# Mutating a minibinder against ATP synthase subunit delta

The target was ATP synthase subunit delta from Paenibacillaceae.

Target sequence: MSADSVAAKRYAKALYEAAAQQDLVWDVEQQLKALVDALEQTPEFKAFLGSPNIETSRKISVLEEALAGKTSDLLTRFIRLLIERGRQADLPGVYRAYARIAGDASGQARAIVYTAKPLGEAELAAIAEQFGKVTGKTIRAEQEVDPSLIGGVMVRIGDRLYDGSLSGKLARLEKALIS

Starting binder sequence: MKTKLEKLIEDFKKKAKILIEAVNKMAKIKNKKEKEKIIKDLKKLRKDFKKIAKELDKAHKEGIPEKELDKFYLLELKISLALGEVDKNLKKLQ

This is the structural model for those sequences.
Amino acid sequence: MSADSVAAKRYAKALYEAAAQQDLVWDVEQQLKALVDALEQTPEFKAFLGSPNIETSRKISVLEEALAGKTSDLLTRFIRLLIERGRQADLPGVYRAYARIAGDASGQARAIVYTAKPLGEAELAAIAEQFGKVTGKTIRAEQEVDPSLIGGVMVRIGDRLYDGSLSGKLARLEKALIS
Amino acid sequence: MKTKLEKLIEDFKKKAKILIEAVNKMAKIKNKKEKEKIIKDLKKLRKDFKKIAKELDKAHKEGIPEKELDKFYLLELKISLALGEVDKNLKKLQ
């Protein structure tokens, strides 16, 4: 059973295609992530958008004021459409599907780097560069601290999980997979 | 033989081309008569896009085949974008 609705995946595909036509793929991705994060942090606004007792036009007016100057017209019109269809609860699923589509299409891949302790920007960039060589894609690395790890670094790219020390195993993995 | 959705997509594309032409003409307005014609065209386009949206809603309620759903969602979004573009340009001219 899918974690995200079929409608969310289809909306994400539509949004991506429209964003690509306007060279807004990255802008929309970042704006959509910020919106989803803000909704998770503001339960009162999330409840407002989901309330059946509030007119759709009222929800749209409040949303458009909140987004003014912060989002592209494309994303604003998209969110308006979702509200008109009563699908605003799908926004997190739309973001996840959108980000996956954008990563695949751009020759980019998302990597989640799991460490016991936070990495600096330079360390994270070095991991992204090494995995770029392994995967043949431009890696956008995000870190997630997992204190349960017993030393070392783990990297997830799609369904694959890479384990080992940063320098030695990454270099060895590169040789094993590419050559 | 074209489906109801395919006919709506074609109608939308025809109106979208007219919208693009109208927006291009806005950058080159040199007299009041041209401005008033563009305003009239944009108001008609707004009505036309809303009509396409209503027909699309009817088609959705009647059932969209699974293989056409991606096209349905994309058209739905493009109509919203077109309406937004029309309203934005009407505000600039009025």
């Amino acid at each position: 059973m899918s974690a995200d609705s079929v409608a969310a995946k289809r909306y994400a595909k539509a949004l991506y295609e429209a964003a690509a036509q306007q060279d807004l793929v990255w802008d929309v991705e970042q704006q959509l992530k910020a919106l989803v994060d803000a909704l998770e942090q503001t339960p009162e606004f999330k409840a407002f958008l989901g309330s059946p007792n509030i007119e759709t036009s009222r929800k749209i007016s409040v949303l458009e004021e909140a987004l003014a100057g912060k989002t592209s017209d494309l994303l604003t019109r998209f969110i308006r459409l979702l509200i008109e269809r009563g699908r605003q609860a799908d926004l997190p699923g739309v973001y996840r599907a959108y980000a996956r589509i954008a990563g695949d299409a751009s020759g980019q891949a998302r990597a989640i780097v799991y460490t016991a302790k936070p990495l600096g920007e330079a360390e994270l960039a070095a991991i992204a560069e090494q995995f770029g060589k392994v995967t043949g894609k431009t890696i956008r690395a995000e870190q997630e601290v997992d204190p349960s790890l017993i030393g070392g670094v783990m990297v997830r790219i799609g369904d694959r999980l890479y384990d080992g020390s940063l320098s030695g195993k990454l270099a060895r993995l590169e040789k094993a997979l590419i050559s | 033989m074209k489906t109801k959705l395919e006919k709506l997509i074609e109608d939308f594309k025809k109106k979208a081309k007219i919208l693009i032409e109208a927006v291009n003409k806005m950058a080159k307005i040199k007299n009041k008569k041209e401005k008033e014609k563009i305003i009239k065209d944009l108001k008609k386009l707004r009505k036309d896009f809303k009509k396409i949206a209503k027909e699309l809603d009817k088609a959705h309620k009647e059932g969209i085949p699974e293989k056409e759903l991606d096209k349905f969602y994309l058209l739905e979004l493009k109509i919203s974008l077109a309406l937004g573009e029309v309203d934005k340009n009407l505000k600039k001219l009025q």

All structures and binding effects described here were computed predictions, not laboratory measurements.

## Ile20Val

Ile20, in the binder's first helix, had no stable contact with the target. Shortening it to valine yielded a binder predicted to be tighter. Val20 made no stable contact either, so any benefit was probably indirect, perhaps through the packing of the binder's own helices. This mutant became the parent sequence, the best design so far and the basis for further mutations.

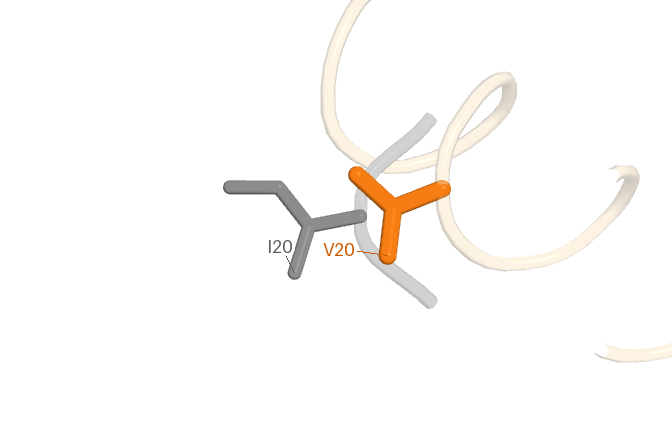
Ile20Val, with the old side chain in gray and the new in orange; target residues, blue in these close-ups, were too distant to draw. Throughout, dashed lines are the polar contacts of just the one model drawn; only those that persist from model to model count as bonds in the text.

## Arg46Asp

Arg46, in the binder's second helix, also lacked a lasting contact with the target. Against the parent sequence, Arg46Asp was predicted to leave a much poorer binder. The mutant could not be placed reliably on the target. Reversing the charge may have disturbed longer-range electrostatics or the helix itself, and the mutation was dropped.

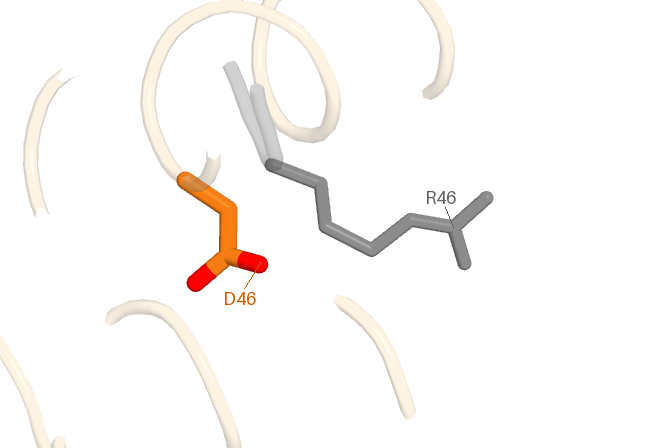
Arg46Asp overlaid on the parent's pose, with no target residue near enough to draw.

## Glu66Asp + Tyr73Phe + Leu74Tyr + Lys78Glu

These mutations lay along the binder's third helix. Glu66 formed a salt bridge with target Arg10, Tyr73 rested on target Arg10 and Tyr11, Leu74 lay against target Ala14 and Glu17, and Lys78 hydrogen-bonded to target Gln21. The mutant was classed as strongly affinity-lowering in the prediction and was discarded.

Phe73 and Tyr74 kept the old packing, with Phe73 also reaching target Ala7. However, Asp66 only grazed target Arg10, and Glu78 merely brushed target Ala18. Binder Leu77 lost target Leu15, and binder Ser80 lost its bond to the backbone of target Arg77. The lost polar links probably mattered, although no single mutation could be blamed.

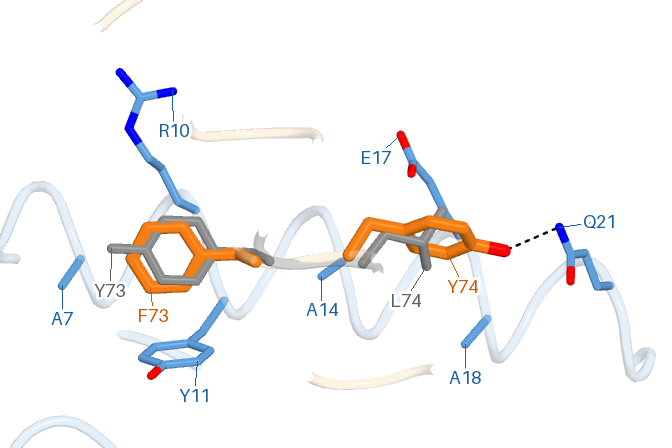
Tyr73Phe and Leu74Tyr beside target Ala7, Arg10, Tyr11, Ala14, Glu17, Ala18 and Gln21.

## Ser80Asn

Ser80, on the binder's third helix, made hydrogen bonds with target Arg77, including one to its backbone. The Ser80Asn mutant's predicted binding underperformed that of the parent sequence, which was retained. Asn80 still bonded to that arginine, but no longer to its backbone. New contacts from binder Phe12 and Lys13 to the target's C-terminal Leu177 and Ile178 did not compensate. A small hydroxyl probably fitted against the backbone more readily than a longer amide.

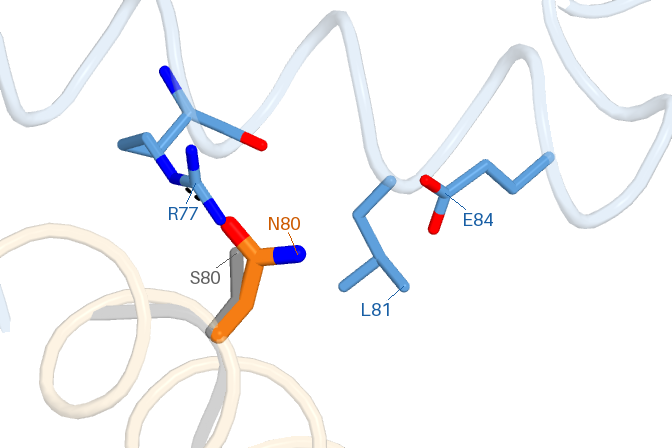
Ser80Asn near target Arg77, Leu81 and Glu84, with the parent overlaid on the mutant's pose.

## Glu66Asp

Here the binder's Glu66, the salt-bridge partner of target Arg10, was shortened on its own. The mutation amounted to a downgrade in predicted binding and was not kept. Asp66 preserved the bridge and even added packing and a backbone hydrogen bond with that arginine, so the contacts did not explain the result. Aspartate's weaker preference for helices may have contributed.

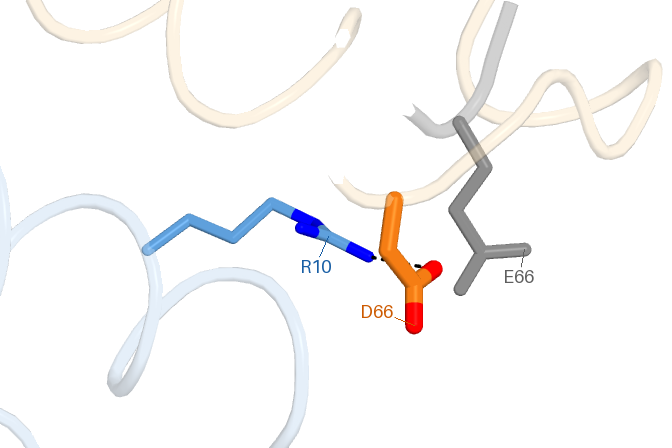
Glu66Asp beside target Arg10.

## Glu66Asp + Leu69Thr + Glu76Ala + Leu81Phe

Binder Glu66 and Leu69 both engaged target Arg10. Binder Glu76 hydrogen-bonded to target Tyr11, touched target Leu81 and formed a salt bridge with target Arg85, while the binder's own Leu81 lay against target Leu74 and Arg77. Together, the mutations yielded a far looser binder in the prediction and were rejected.

No dependable bound structure emerged. Alanine could not supply glutamate's polar interactions, threonine offered less nonpolar surface than leucine, and phenylalanine may have crowded its site. Any of these could have added to the cost already seen for Glu66Asp.

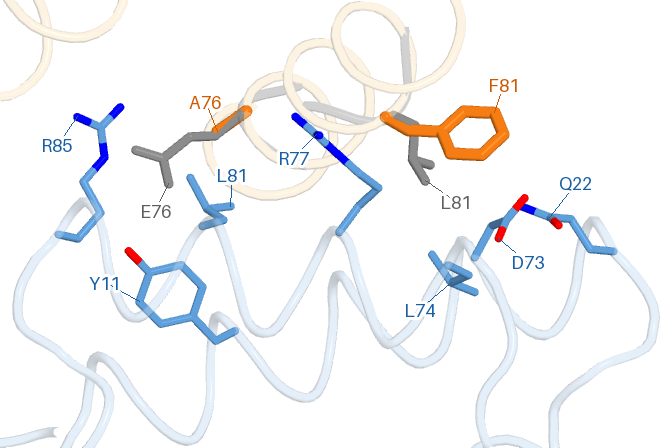
Leu81Phe and Glu76Ala overlaid on the parent's pose, near target Tyr11, Leu74, Arg77, Leu81 and Arg85.

## Leu69Phe + Leu77Gln + Lys78Met + Leu81Met

Binder Leu77 nestled among target Leu15, Leu74, Phe78 and Leu81. Around it, binder Leu69 touched target Arg10, Lys78 bonded to target Gln21, and Leu81 covered target Leu74 and Arg77. This combination was predicted to leave a much poorer binder than the parent sequence and was set aside.

The mutant's position on the target was uncertain. Burying glutamine's polar amide in a hydrophobic pocket was a plausible cause, though it was not tested alone, and methionine could not replace lysine's hydrogen bond.

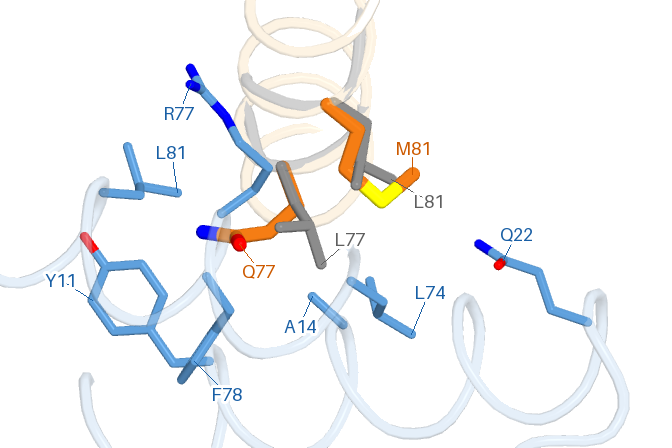
Leu77Gln and Leu81Met overlaid on the parent's pose, near target Tyr11, Leu74, Arg77, Phe78 and Leu81.

## Glu76Ser + Leu77Thr + Leu81Val + Leu83Ile

Binder Glu76 paired with target Arg85, binder Leu77 and Leu81 covered the hydrophobic patch around target Leu74, and binder Leu83 just skimmed target Arg77. The prediction marked this mutant as strongly affinity-lowering, and it went no further.

Again, no reliable complex was obtained. Serine removed a charge, while threonine and valine probably underfilled the space the leucines had occupied. Threonine, valine and isoleucine also branch at the beta carbon, which may have destabilized the helix.

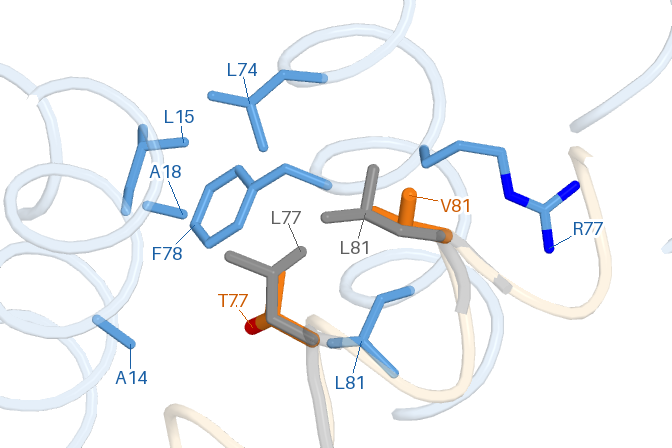
Leu77Thr and Leu81Val overlaid on the parent's pose, near target Leu15, Leu74, Arg77, Phe78 and Leu81.

## Glu66Lys + Leu69Phe + Ser80Gly + Leu81Ile

Binder Glu66 and Leu69 met target Arg10, while binder Ser80 and Leu81 met target Arg77, the leucine also touching target Leu74. The mutant's predicted binding fell far short of the parent sequence's, so the parent stood.

Its binding mode remained unresolved. Lysine would have put a positive charge near an arginine, and glycine would have removed a hydrogen-bonding hydroxyl while loosening the helix. Their individual effects could not be separated from those of the hydrophobic swaps.

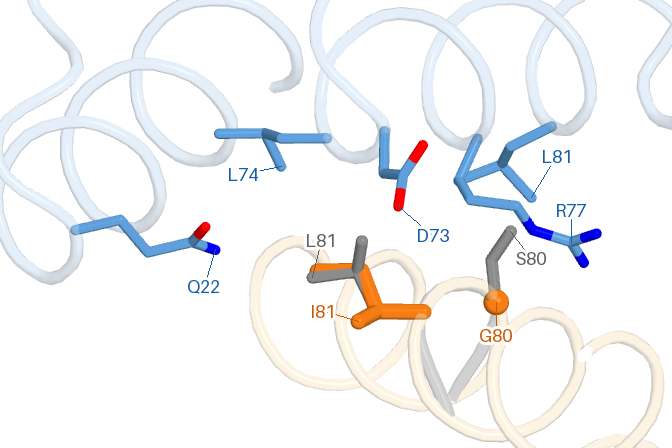
Leu81Ile and Ser80Gly overlaid on the parent's pose, near target Gln22, Asp73, Leu74, Arg77 and Leu81.

## Gly84Ser

Gly84, one helical turn beyond binder Ser80, made only glancing contact with target Arg77. Gly84Ser proved a large downgrade to predicted binding and was discarded. Ser84 pressed against the arginine, while Ser80 lost its bond to that residue's backbone. Glycine's lack of a side chain probably allowed a close approach that even serine obstructed.

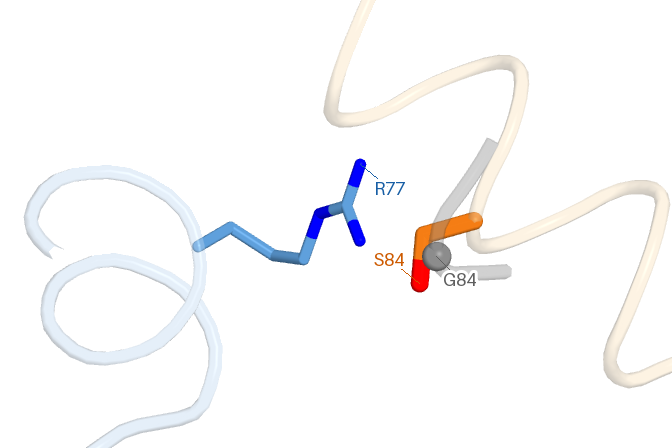
Gly84Ser beside target Arg77.

## Leu83Gln

Binder Leu83 lay at the margin of the interface, scarcely reaching target Arg77. Leu83Gln yielded a binder predicted to be about equivalent to the parent sequence. Gln83 made the same faint contact, suggesting that this position was exposed enough to accept a polar group. With no clear gain, leucine stayed.

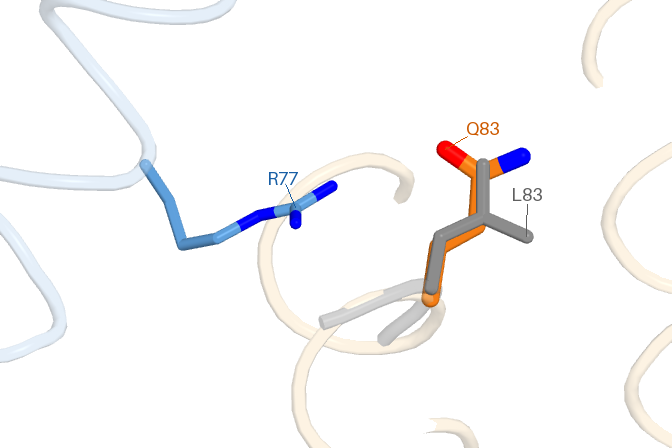
Leu83Gln beside target Arg77.

## Lys14Val + Lys50Ala + Leu69Ile + Glu85Ala

Binder Leu69 rested against target Arg10, whereas Lys14, Lys50 and Glu85, one on each binder helix, had no persistent target contacts. Against the parent sequence, these mutations were predicted to give a better binder.

Ile69 still packed against the arginine, and the other new residues remained out of contact. Subtly altered packing or helix-favoring alanines might have helped, but the contacts offered no clear explanation and no mutation could be credited alone. All four were carried into the new parent sequence.

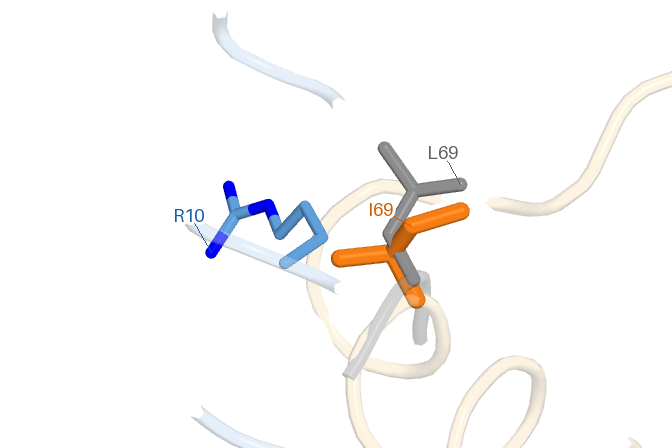
Leu69Ile beside target Arg10.

## Lys35Leu + Lys44Ala + Glu66Lys + Gln94Asn

Of these binder residues, only Glu66 had a regular partner, target Arg10. Lys35 and Lys44 lay on the second helix and Gln94 at the C-terminus. The mutant was predicted to be affinity-lowering and was dropped.

None of the new residues held a contact, so the bridge to target Arg10 was gone. Binder Asp70 also lost its salt bridge to target Lys13, Leu77 lost target Leu74, and Ser80 lost the backbone of target Arg77. Binder Arg46 gained a salt bridge with target Glu84 and a backbone hydrogen bond with target Arg85, though it neared the latter's positive charge. The charge reversal at position 66 was the likeliest, but unproven, cause.

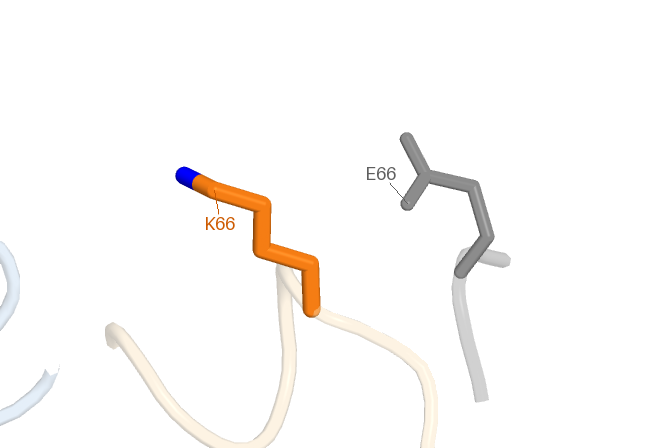
Glu66Lys with the parent overlaid on the mutant's pose and no target residue near enough to draw.

## Lys61Asp

Lys61, on the binder's second helix, had no regular contact with the target. The Lys61Asp mutant's predicted binding paralleled that of the parent sequence, which was left unchanged. Asp61 found no partner either, and the charge reversal was probably tolerated because it lay clear of the target.

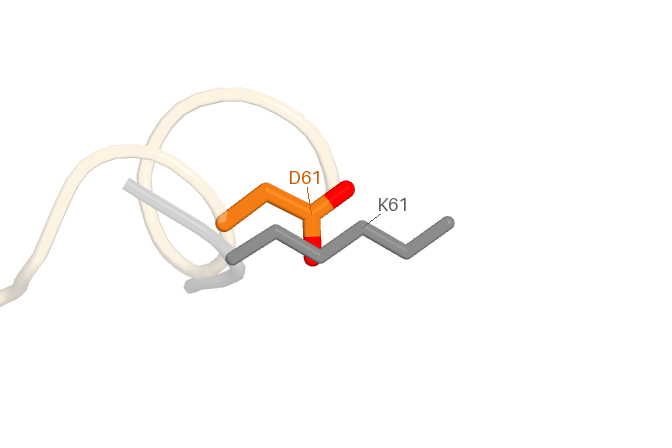
Lys61Asp, with no target residue near enough to draw.

## Ser80Asn

In the updated parent sequence, binder Ser80 still hydrogen-bonded to target Arg77 and its backbone. Ser80Asn was again a downgrade to predicted binding and was rejected. Asn80 packed and bonded against the arginine but missed its backbone, while binder Phe12 and Ala16 picked up contacts at the target's C-terminus. The repeated pattern suggested that serine's close fit mattered more than added contact.

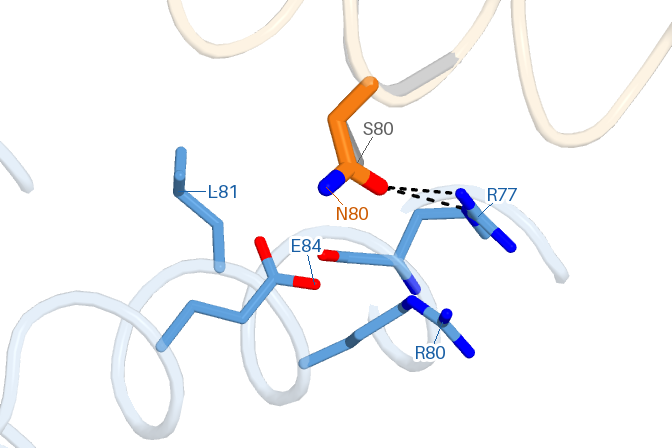
Ser80Asn near target Arg77, Arg80, Leu81 and Glu84, with the parent overlaid on the mutant's pose.

## Arg46Asp

Binder Arg46 had no stable target partner in this parent sequence either. Arg46Asp yielded a far looser predicted binder and was not adopted. This time a complex could be modelled. Asp46 formed a salt bridge and a backbone hydrogen bond with target Arg85, but sat near the negative charge of target Glu84. Binder Asp57 gained a bridge to target Arg87, and Ser80 lost the backbone of target Arg77. Repulsion and a shifted fit may have outweighed the gains.

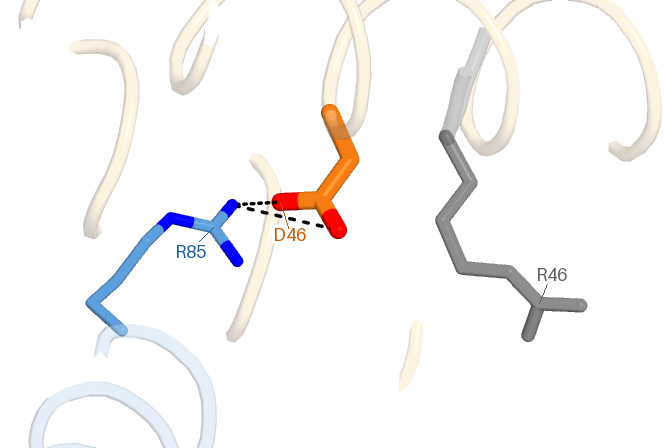
Arg46Asp beside target Arg85, with the parent overlaid on the mutant's pose.

## Asp70Glu + Leu74Tyr + Lys78Gln + Lys88Tyr

Binder Asp70 and Lys88 formed salt bridges with target Lys13 and Asp73, respectively. Between them, binder Leu74 touched target Glu17, and Lys78 bonded to target Gln21. The mutations were predicted to leave a much poorer binder than the parent sequence and were discarded.

Glu70 kept its bridge, Tyr74 added packing with target Ala14 and a hydrogen bond to target Gln21, and binder Glu76 bonded to target Tyr11. However, Gln78 only brushed target Ala18, and Tyr88 had no lasting partner. Binder Leu77 lost target Leu15 and Leu74, and Ser80 lost the backbone of target Arg77. Both mutants containing Tyr74 had thinner packing around binder Leu77, hinting that the ring wedged the helices apart, although both also replaced Lys78.

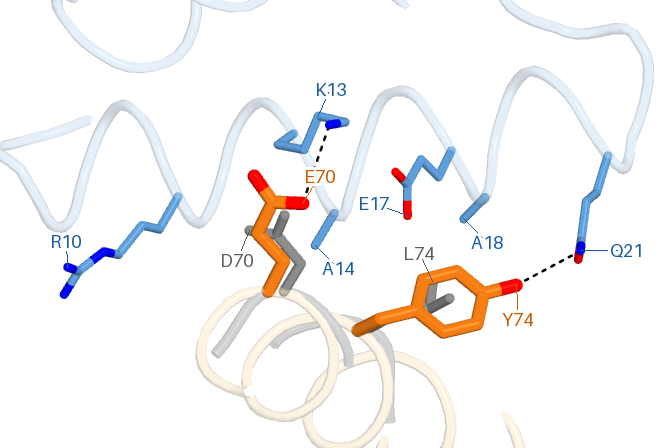
Leu74Tyr and Asp70Glu near target Arg10, Lys13, Ala14, Glu17, Ala18 and Gln21.

## What the predictions favored

The best design carried Lys14Val + Ile20Val + Lys50Ala + Leu69Ile + Glu85Ala. It had a confidently modelled interface and was predicted to bind far better than the starting binder.

Final binder sequence: MKTKLEKLIEDFKVKAKILVEAVNKMAKIKNKKEKEKIIKDLKKLRKDFAKIAKELDKAHKEGIPEKEIDKFYLLELKISLALGAVDKNLKKLQ

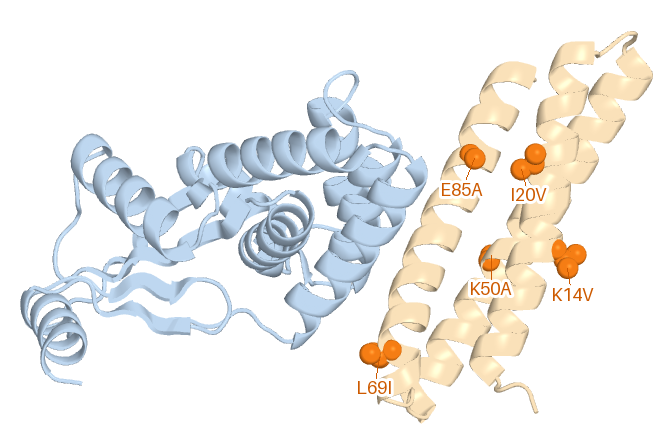
The final complex, with the target in pale blue, the binder in pale orange and the mutated side chains as orange spheres.

The binder's third helix carried most of the interface. The predictions favored leucine at binder position 77, among target Leu15, Leu74, Phe78 and Leu81, flanked by leucines at 74 and 81. Binder Ile69 and Tyr73 covered target Arg10, the tyrosine also reaching target Tyr11. Small residues suited the close approach to target Arg77: serine at binder position 80 and glycine at 84.

Complementary polar groups surrounded this core. Binder Glu66 paired with target Arg10, Asp70 with target Lys13, Asp57 and Glu76 with target Arg85, Lys78 with target Gln21, and Lys88 with target Asp73. Binder positions 61 and 83 tolerated the substitutions tried.

The predictions argued against enlarging binder Ser80 or Gly84, shortening Glu66, or placing aspartate at 46. On evidence from combined mutations only, they also disfavored polar residues at binder position 77, tyrosine at 74, lysine at 66, and replacing Glu76, Lys78, Leu81 or Lys88.